# Editing a minibinder against a Trm112 family protein

The target was a Trm112 family protein from the TACK group.

Target sequence: MKYPTVDIIACPTCKYYPLNLKVFRETKVRAPSVTRKPFCEIFCALHNKYVIELTHIDCEECLTHDIVWGILCCPNCKEYYPIILGVPIMYPPYLRQNLRIKALLNIFTRKFRLDLANILCNT

Starting binder sequence: GFILAIAETKNGDVAMLKINENGGYIVILYDEDDRSVEVEVDSAKEALEKFKELLEEYDPERFEVYYFN

A model of the two together, with the target as the first chain:
Amino acid sequence: MKYPTVDIIACPTCKYYPLNLKVFRETKVRAPSVTRKPFCEIFCALHNKYVIELTHIDCEECLTHDIVWGILCCPNCKEYYPIILGVPIMYPPYLRQNLRIKALLNIFTRKFRLDLANILCNT
Amino acid sequence: GFILAIAETKNGDVAMLKINENGGYIVILYDEDDRSVEVEVDSAKEALEKFKELLEEYDPERFEVYYFN
Repeated sequence: MKYPTVDIIACPTCKYYPLNLKVFRETKVRAPSVTRKPFCEIFCALHNKYVIELTHIDCEECLTHDIVWGILCCPNCKEYYPIILGVPIMYPPYLRQNLRIKALLNIFTRKFRLDLANILCNT
Repeated sequence: GFILAIAETKNGDVAMLKINENGGYIVILYDEDDRSVEVEVDSAKEALEKFKELLEEYDPERFEVYYFN
């Protein structure tokens, strides 16, 4: 997942924007050419600030980051959405009964413990 | 990104086959020590072959595999 993904998503449960990003693991990759600066329209997740609040932005450096493990937290409804091997799992609780979705969530829970997710989203 | 397959072992090794946002296919494996292998390919056939190769390299009898449609 790229940091600019946070600019274009809202909570799938309550529609709140922006979600809070917590990065557990990332890698460095070759960035594509940046076609516009600022790359994000509204919210810069790299700096955790609205774009209008930024004085300078290195969007080329931003796009070298690839988020492998992390969590997206809704500050409004307190729901969490794991990032698993670069894929944000944007399913509200009522859609998590599917066996394949449960398998994804179990992988995350085993790796990072369930209580960690509650702590991150409630603070 | 779209998940096409995920696999795990009891020891915490995880493998994933996904489609990138730009349409490329990515095969990833993370072992229990957070060592990773990542390969990008341009076809679904090559991606599936690479996914199976990685599973075989890490002990295919211990992976539980889930395919997505």

Nothing was tested at the bench; all structures and effects on binding are a model's predictions.

## Step 1: M to F at position 16, F to E at position 68

In the starting binder, M16 on strand 2 lay against target I84 and L85, and loop residue F68 rested on target R100 and L104. The double edit ranked worse and was dropped. The variant could not be placed reliably on the target. A carboxylate beside a leucine may have been unfavorable, or a rigid ring may have fitted less well than flexible methionine.

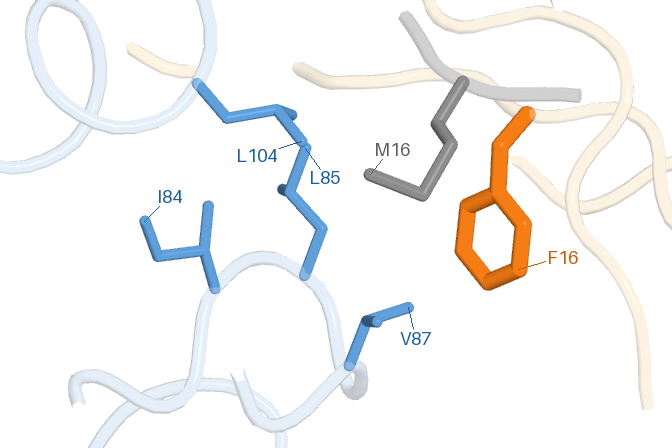
M to F at position 16, with the old side chain gray, the new one orange and target I84, L85, V87 and L104 blue. The close-ups each come from a single predicted structure, whose polar contacts are dashed; the text follows the consensus of the predictions, so the two can differ.

## Step 2: Y to D at position 30

The ring of binder Y30, on strand 3, touched target V68, W69 and L85. Predicted binding improved, and this became the best design so far. D30 formed salt bridges with target R25 and K111, hydrogen-bonded to W69 and still touched L85. Binder V14 gained contact with target W69, as did binder I28 with target L85, while binder D34 lost its bridge to target K111. A small acid probably suited this basic patch better than a bulky ring.

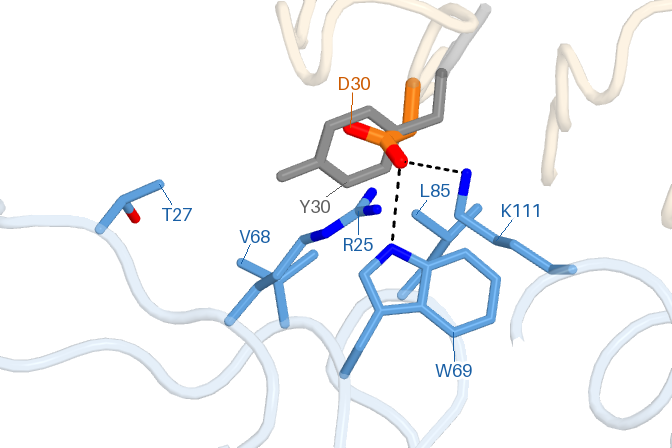
Y to D at position 30, among target R25, V68, W69, L85 and K111.

## Step 3: V to N at position 14

Binder V14, on strand 2, now sat among target W69, L85 and I107. The asparagine variant underperformed in silico, so valine stayed. Of those partners N14 kept only L85, and binder E8 came off target I107. New contacts from binder K18 to target V87 and from the backbone of binder D34 to target R25 did not compensate. The polar amide was presumably a poor match for these hydrophobic neighbors.

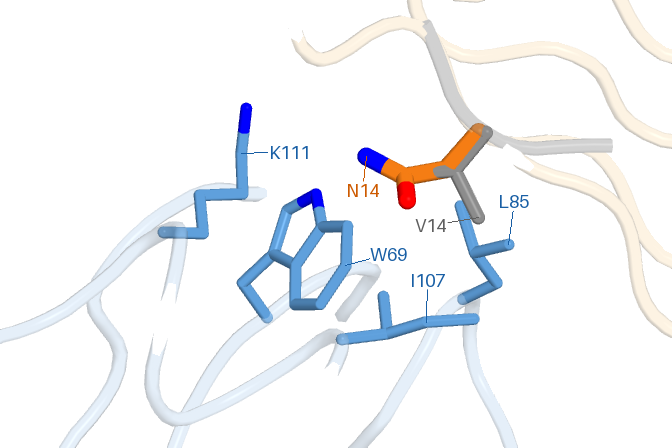
V to N at position 14, with target W69, L85, I107 and K111.

## Step 4: A to V at position 15, K to W at position 18, I to W at position 28

All three binder residues lay near target L85: A15 grazed it, K18 hydrogen-bonded to its backbone and I28 leaned on it. The variant ranked far worse and was discarded. No dependable model of the complex emerged. Two tryptophans could well have crowded this target loop, although the loss could not be assigned to any one edit.

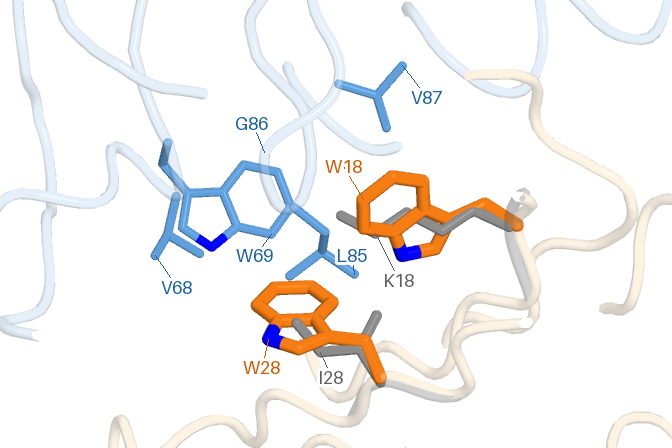
K to W at position 18 and I to W at position 28, overlaid on the earlier design's pose with target V68, W69, L85, G86 and V87.

## Step 5: E to D at position 8, D to V at position 30

Binder E8, on strand 1, touched target I107 and paired with R110, while binder D30 engaged target R25, W69, L85 and K111. Predicted binding was essentially unchanged, and neither edit was kept. D8 preserved the glutamate's contacts. V30 touched only target L85, but binder D34 regained its bridge to target K111. That may have compensated, or the gain in step 2 may have owed more to removing tyrosine than to adding charge.

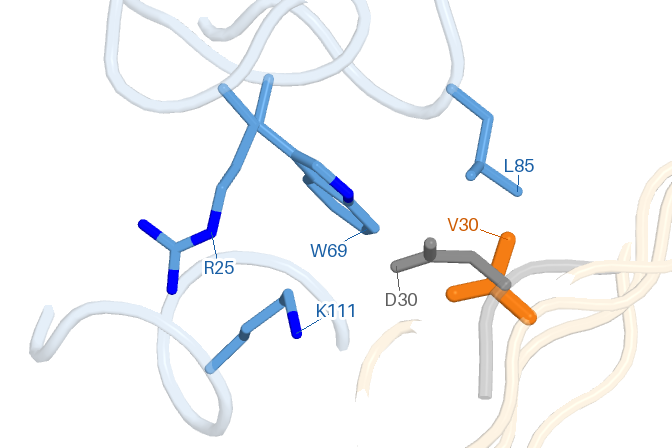
D to V at position 30, beside target R25, W69, L85 and K111.

## Step 6: D to P at position 30, F to V at position 68

These edits replaced binder D30, with its salt bridges to target R25 and K111, and binder F68, which covered target R100 and L104. Predicted binding fell sharply, and both were rejected. The binder's position on the target became uncertain. Proline lacks a backbone amide hydrogen and may have disturbed strand 3, while valine may have been too short to stand in for the ring.

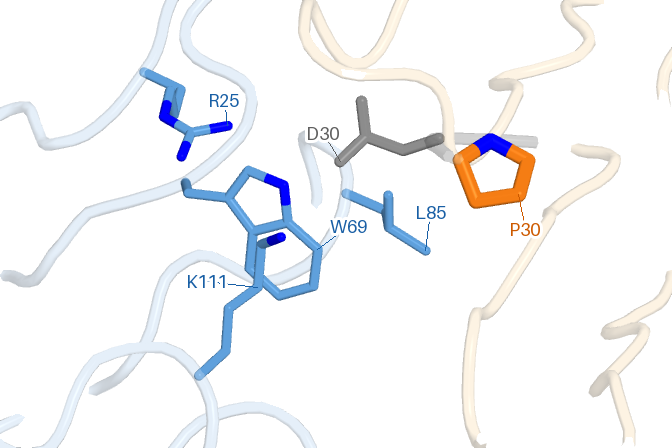
D to P at position 30, with target R25, W69, L85 and K111.

## Step 7: E to K at position 8, M to F at position 16

Binder E8 formed a salt bridge with target R110, and binder M16 stretched across target I84, L85 and V87. This pair ranked far below the best design so far and was set aside. No trustworthy contacts were available, but lysine would be expected to repel the arginine. Phenylalanine at position 16 had now appeared in two losing variants, though never alone.

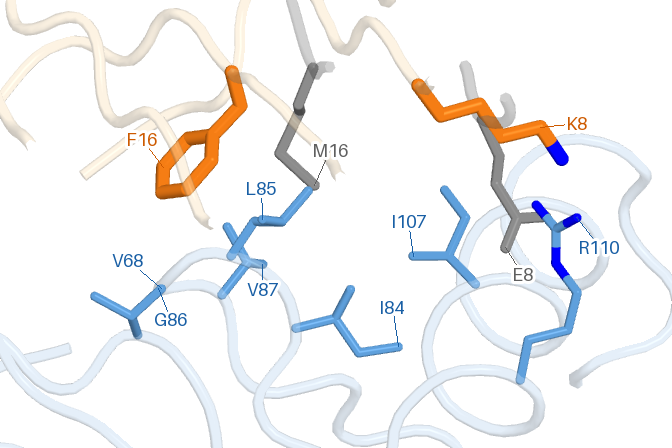
E to K at position 8 and M to F at position 16, with target I84, L85, V87, I107 and R110.

## Step 8: I to V at position 28, S to L at position 36

Binder I28 rested on target L85, whereas binder S36, on strand 4, had no consistent partner. The modelled interface improved, and both edits were carried forward. V28 still touched target L85, and L36 reached target V68. Binder D34 recovered its bridge to target K111, while binder D30 left target L85. The leucine's added hydrophobic contact seemed the likeliest benefit, but the edits were not separated.

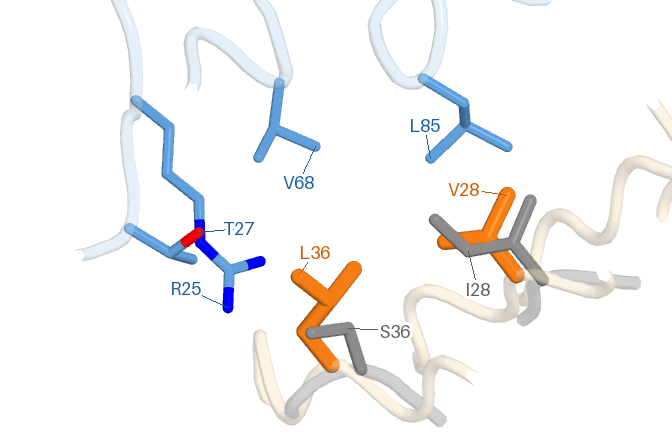
I to V at position 28 and S to L at position 36, near target R25, T27, V68 and L85.

## Step 9: V to I at position 14, Y to V at position 66, F to Y at position 68

Binder V14 contacted target W69, L85 and I107. Along the target helix, binder Y66 met A103 and binder F68 met R100 and L104. Together the edits reduced predicted binding, and none was retained. I14 lost target I107, V66 touched I107 instead of A103, and Y68 made only a backbone hydrogen bond to target R100. Binder Y67 took over the packing against target R100 and L104, but binder I6 and E8 lost packing on that helix. The reshuffle probably left a poorer fit.

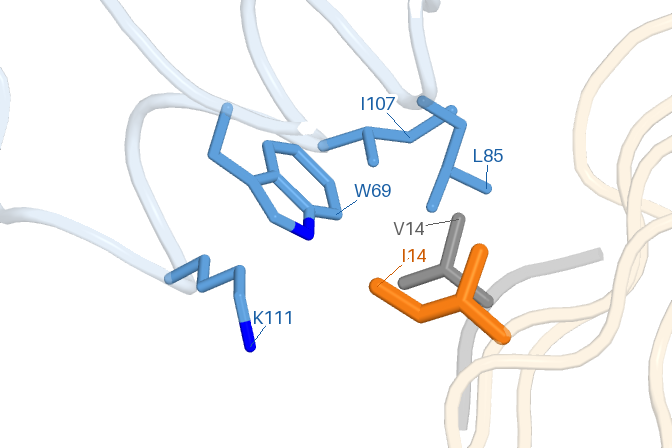
V to I at position 14, among target W69, L85, I107 and K111.

## Step 10: V to Y at position 14, R to N at position 35

Binder V14 was nestled against target W69, L85 and I107, while binder R35 only brushed target R25. The variant ranked about level, so the best design so far stood. Y14 gave up target L85 but kept W69 and I107, and it both touched K111 and hydrogen-bonded to its backbone. N35 remained peripheral. Gains and losses apparently balanced, suggesting that position 14 had room for a ring.

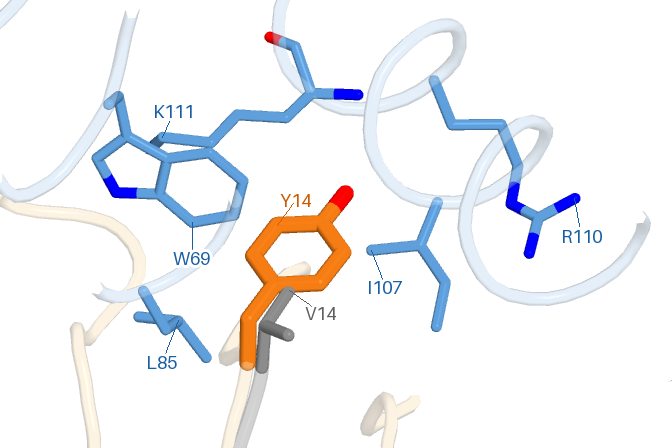
V to Y at position 14, with target W69, L85, I107, R110 and K111.

## Step 11: G to S at position 1, V to I at position 28, D to G at position 34

Binder G1 scarcely reached target V87, and binder V28 touched target L85. Binder D34 formed salt bridges with target R25 and K111, also lying against R25 and making a backbone hydrogen bond to it. The variant outperformed the best design so far in silico and replaced it. S1 settled against target V87, I28 kept target L85, and G34 retained only the backbone bond. The aspartate's salt bridges were evidently dispensable here, but the contacts did not reveal which edit brought the gain.

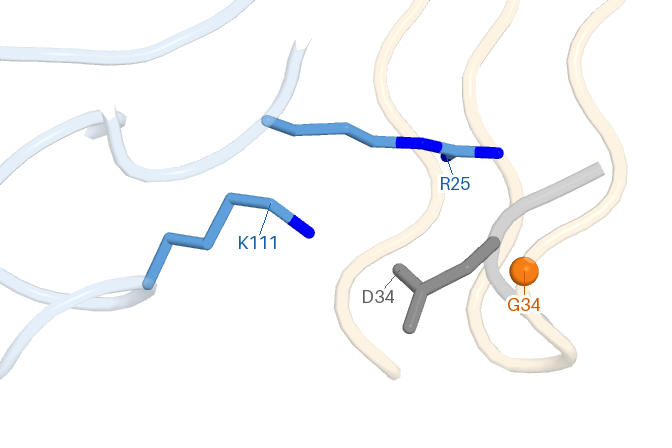
D to G at position 34, beside target R25 and K111.

## Step 12: K to L at position 18

Binder K18, on strand 2, donated a hydrogen bond to the backbone of target L85. This single edit greatly reduced predicted binding, and lysine stayed. The model found no convincing bound arrangement. Leucine's side chain cannot donate a hydrogen bond, so a polar anchor on the target loop had probably been lost, which might also have contributed in step 4.

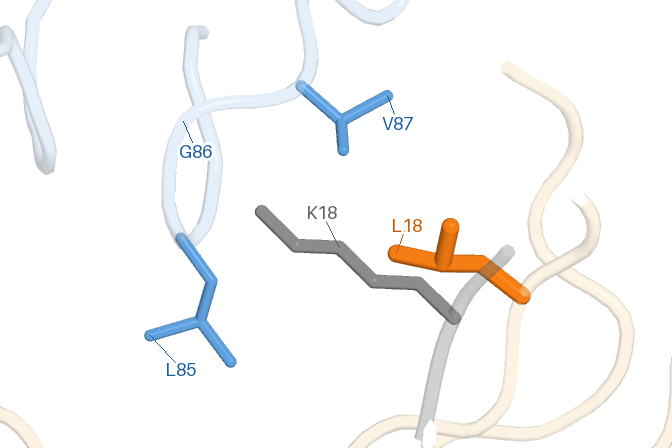
K to L at position 18, with target L85, G86 and V87.

## Step 13: E to L at position 8, I to A at position 28

Binder E8 lay on target I107 and paired with R110, and binder I28 covered target L85. The modelled interface deteriorated badly, and the edits were dropped. L8 touched target I107 and R110 without a salt bridge, although binder E64 formed one with R110 instead. A28 hardly reached target L85. Thinner packing there, the missing acid at position 8, or both could have been responsible.

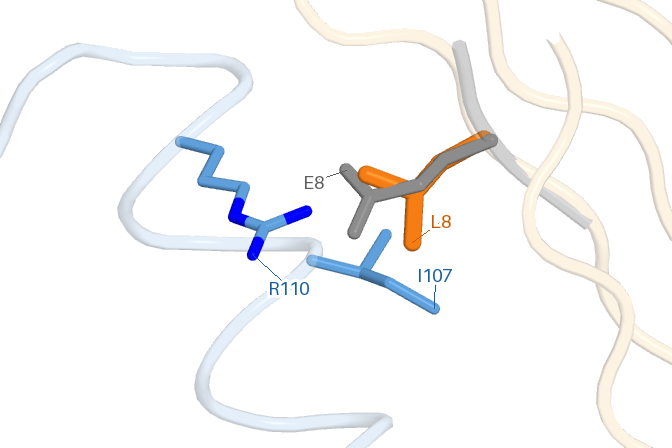
E to L at position 8, next to target I107 and R110.

## Step 14: I to W at position 3, D to Y at position 30

Binder I3, on strand 1, contacted target V87 and L104, while binder D30 paired with target R25 and hydrogen-bonded to W69. Ranking far worse, this variant was not kept. Its placement was too uncertain to interpret. Tyrosine had already ranked below aspartate at position 30, and tryptophan may also have been too large between the target's loop and helix.

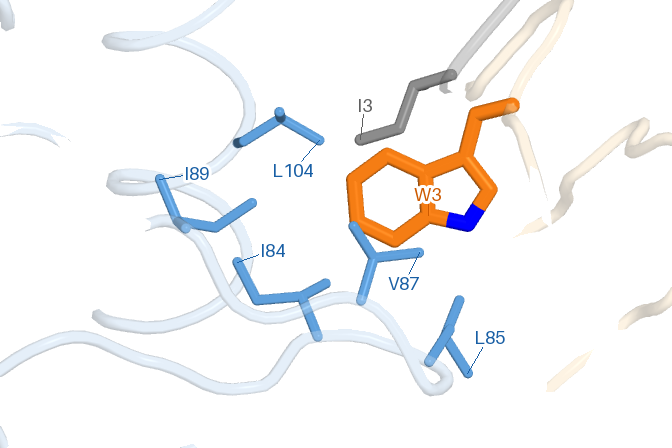
I to W at position 3, among target I84, L85, V87, I89 and L104.

## Step 15: L to E at position 36, Y to K at position 66

Binder L36 by now lay across target T27 and V68, and binder Y66, on strand 5, touched target A103. The pair underperformed by a wide margin in silico and was rejected. E36 had no lasting contact, K66 merely skimmed target A103, and binder K18 lost its bond to target L85. Charged side chains seemed poor substitutes at these largely nonpolar spots, even though binder E38 no longer sat near the like-charged target D66.

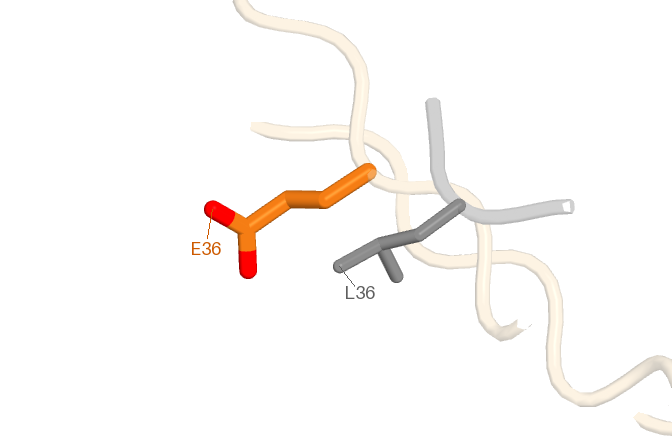
L to E at position 36, with the old binder overlaid on the new pose and no target residue near enough to draw.

## Step 16: I to T at position 28, G to D at position 34

Binder I28 touched target L85, and binder G34 made a backbone hydrogen bond to target R25. Predicted binding was much reduced, so neither edit was adopted. The complex could not be modelled with confidence. Since earlier designs had accommodated D34, suspicion fell on polar threonine beside the target leucine, though undoing part of step 11 may also have mattered.

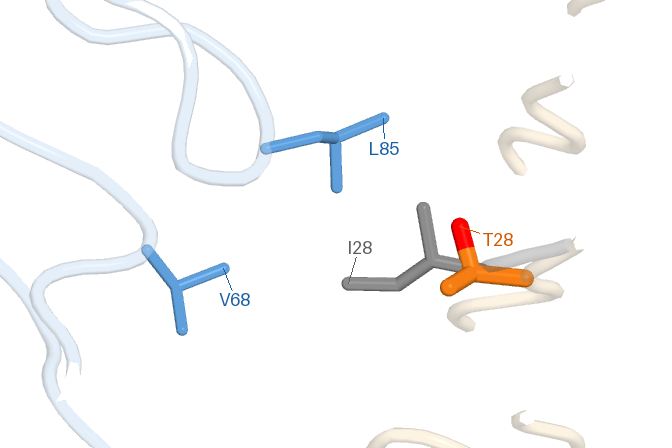
I to T at position 28, with target V68 and L85.

## The final design and what the target favored

The best design overall came from step 11. It ranked far better than the start and had a confidently predicted interface. Its net edits were G to S at position 1, Y to D at position 30, D to G at position 34 and S to L at position 36.

Final binder sequence: SFILAIAETKNGDVAMLKINENGGYIVILDDEDGRLVEVEVDSAKEALEKFKELLEEYDPERFEVYYFN

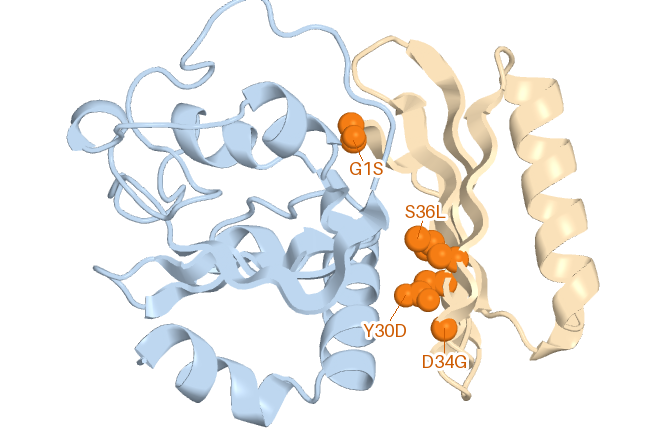
The final complex, with the target pale blue, the binder pale orange and side chains that differ from the start as orange spheres.

The predictions favored a hydrophobic binder face over the target's I84 to V87 segment and the helix carrying L104 and I107. Binder I3, I6, V14, M16 and I28 supplied it, with aromatic Y66 and F68 along the helix and L36 extending it to target T27 and V68. Position 28 accepted isoleucine or valine, and position 14 valine or tyrosine.

The favored polar contacts were a lysine at binder position 18 for the backbone of target L85, an acid at position 8 for target R110, and a backbone hydrogen bond from position 34 to target R25. Position 30 did best with a small side chain, with aspartate reaching target R25 and W69 and valine apparently tolerated.

Single edits argued most clearly against leucine at position 18, asparagine at 14 and tyrosine at 30. Combined edits warned, less decisively, against large rings at 3, 16 and 28, alanine or threonine at 28, proline at 30, losing the acid at 8, and charges at 36, 66 and 68.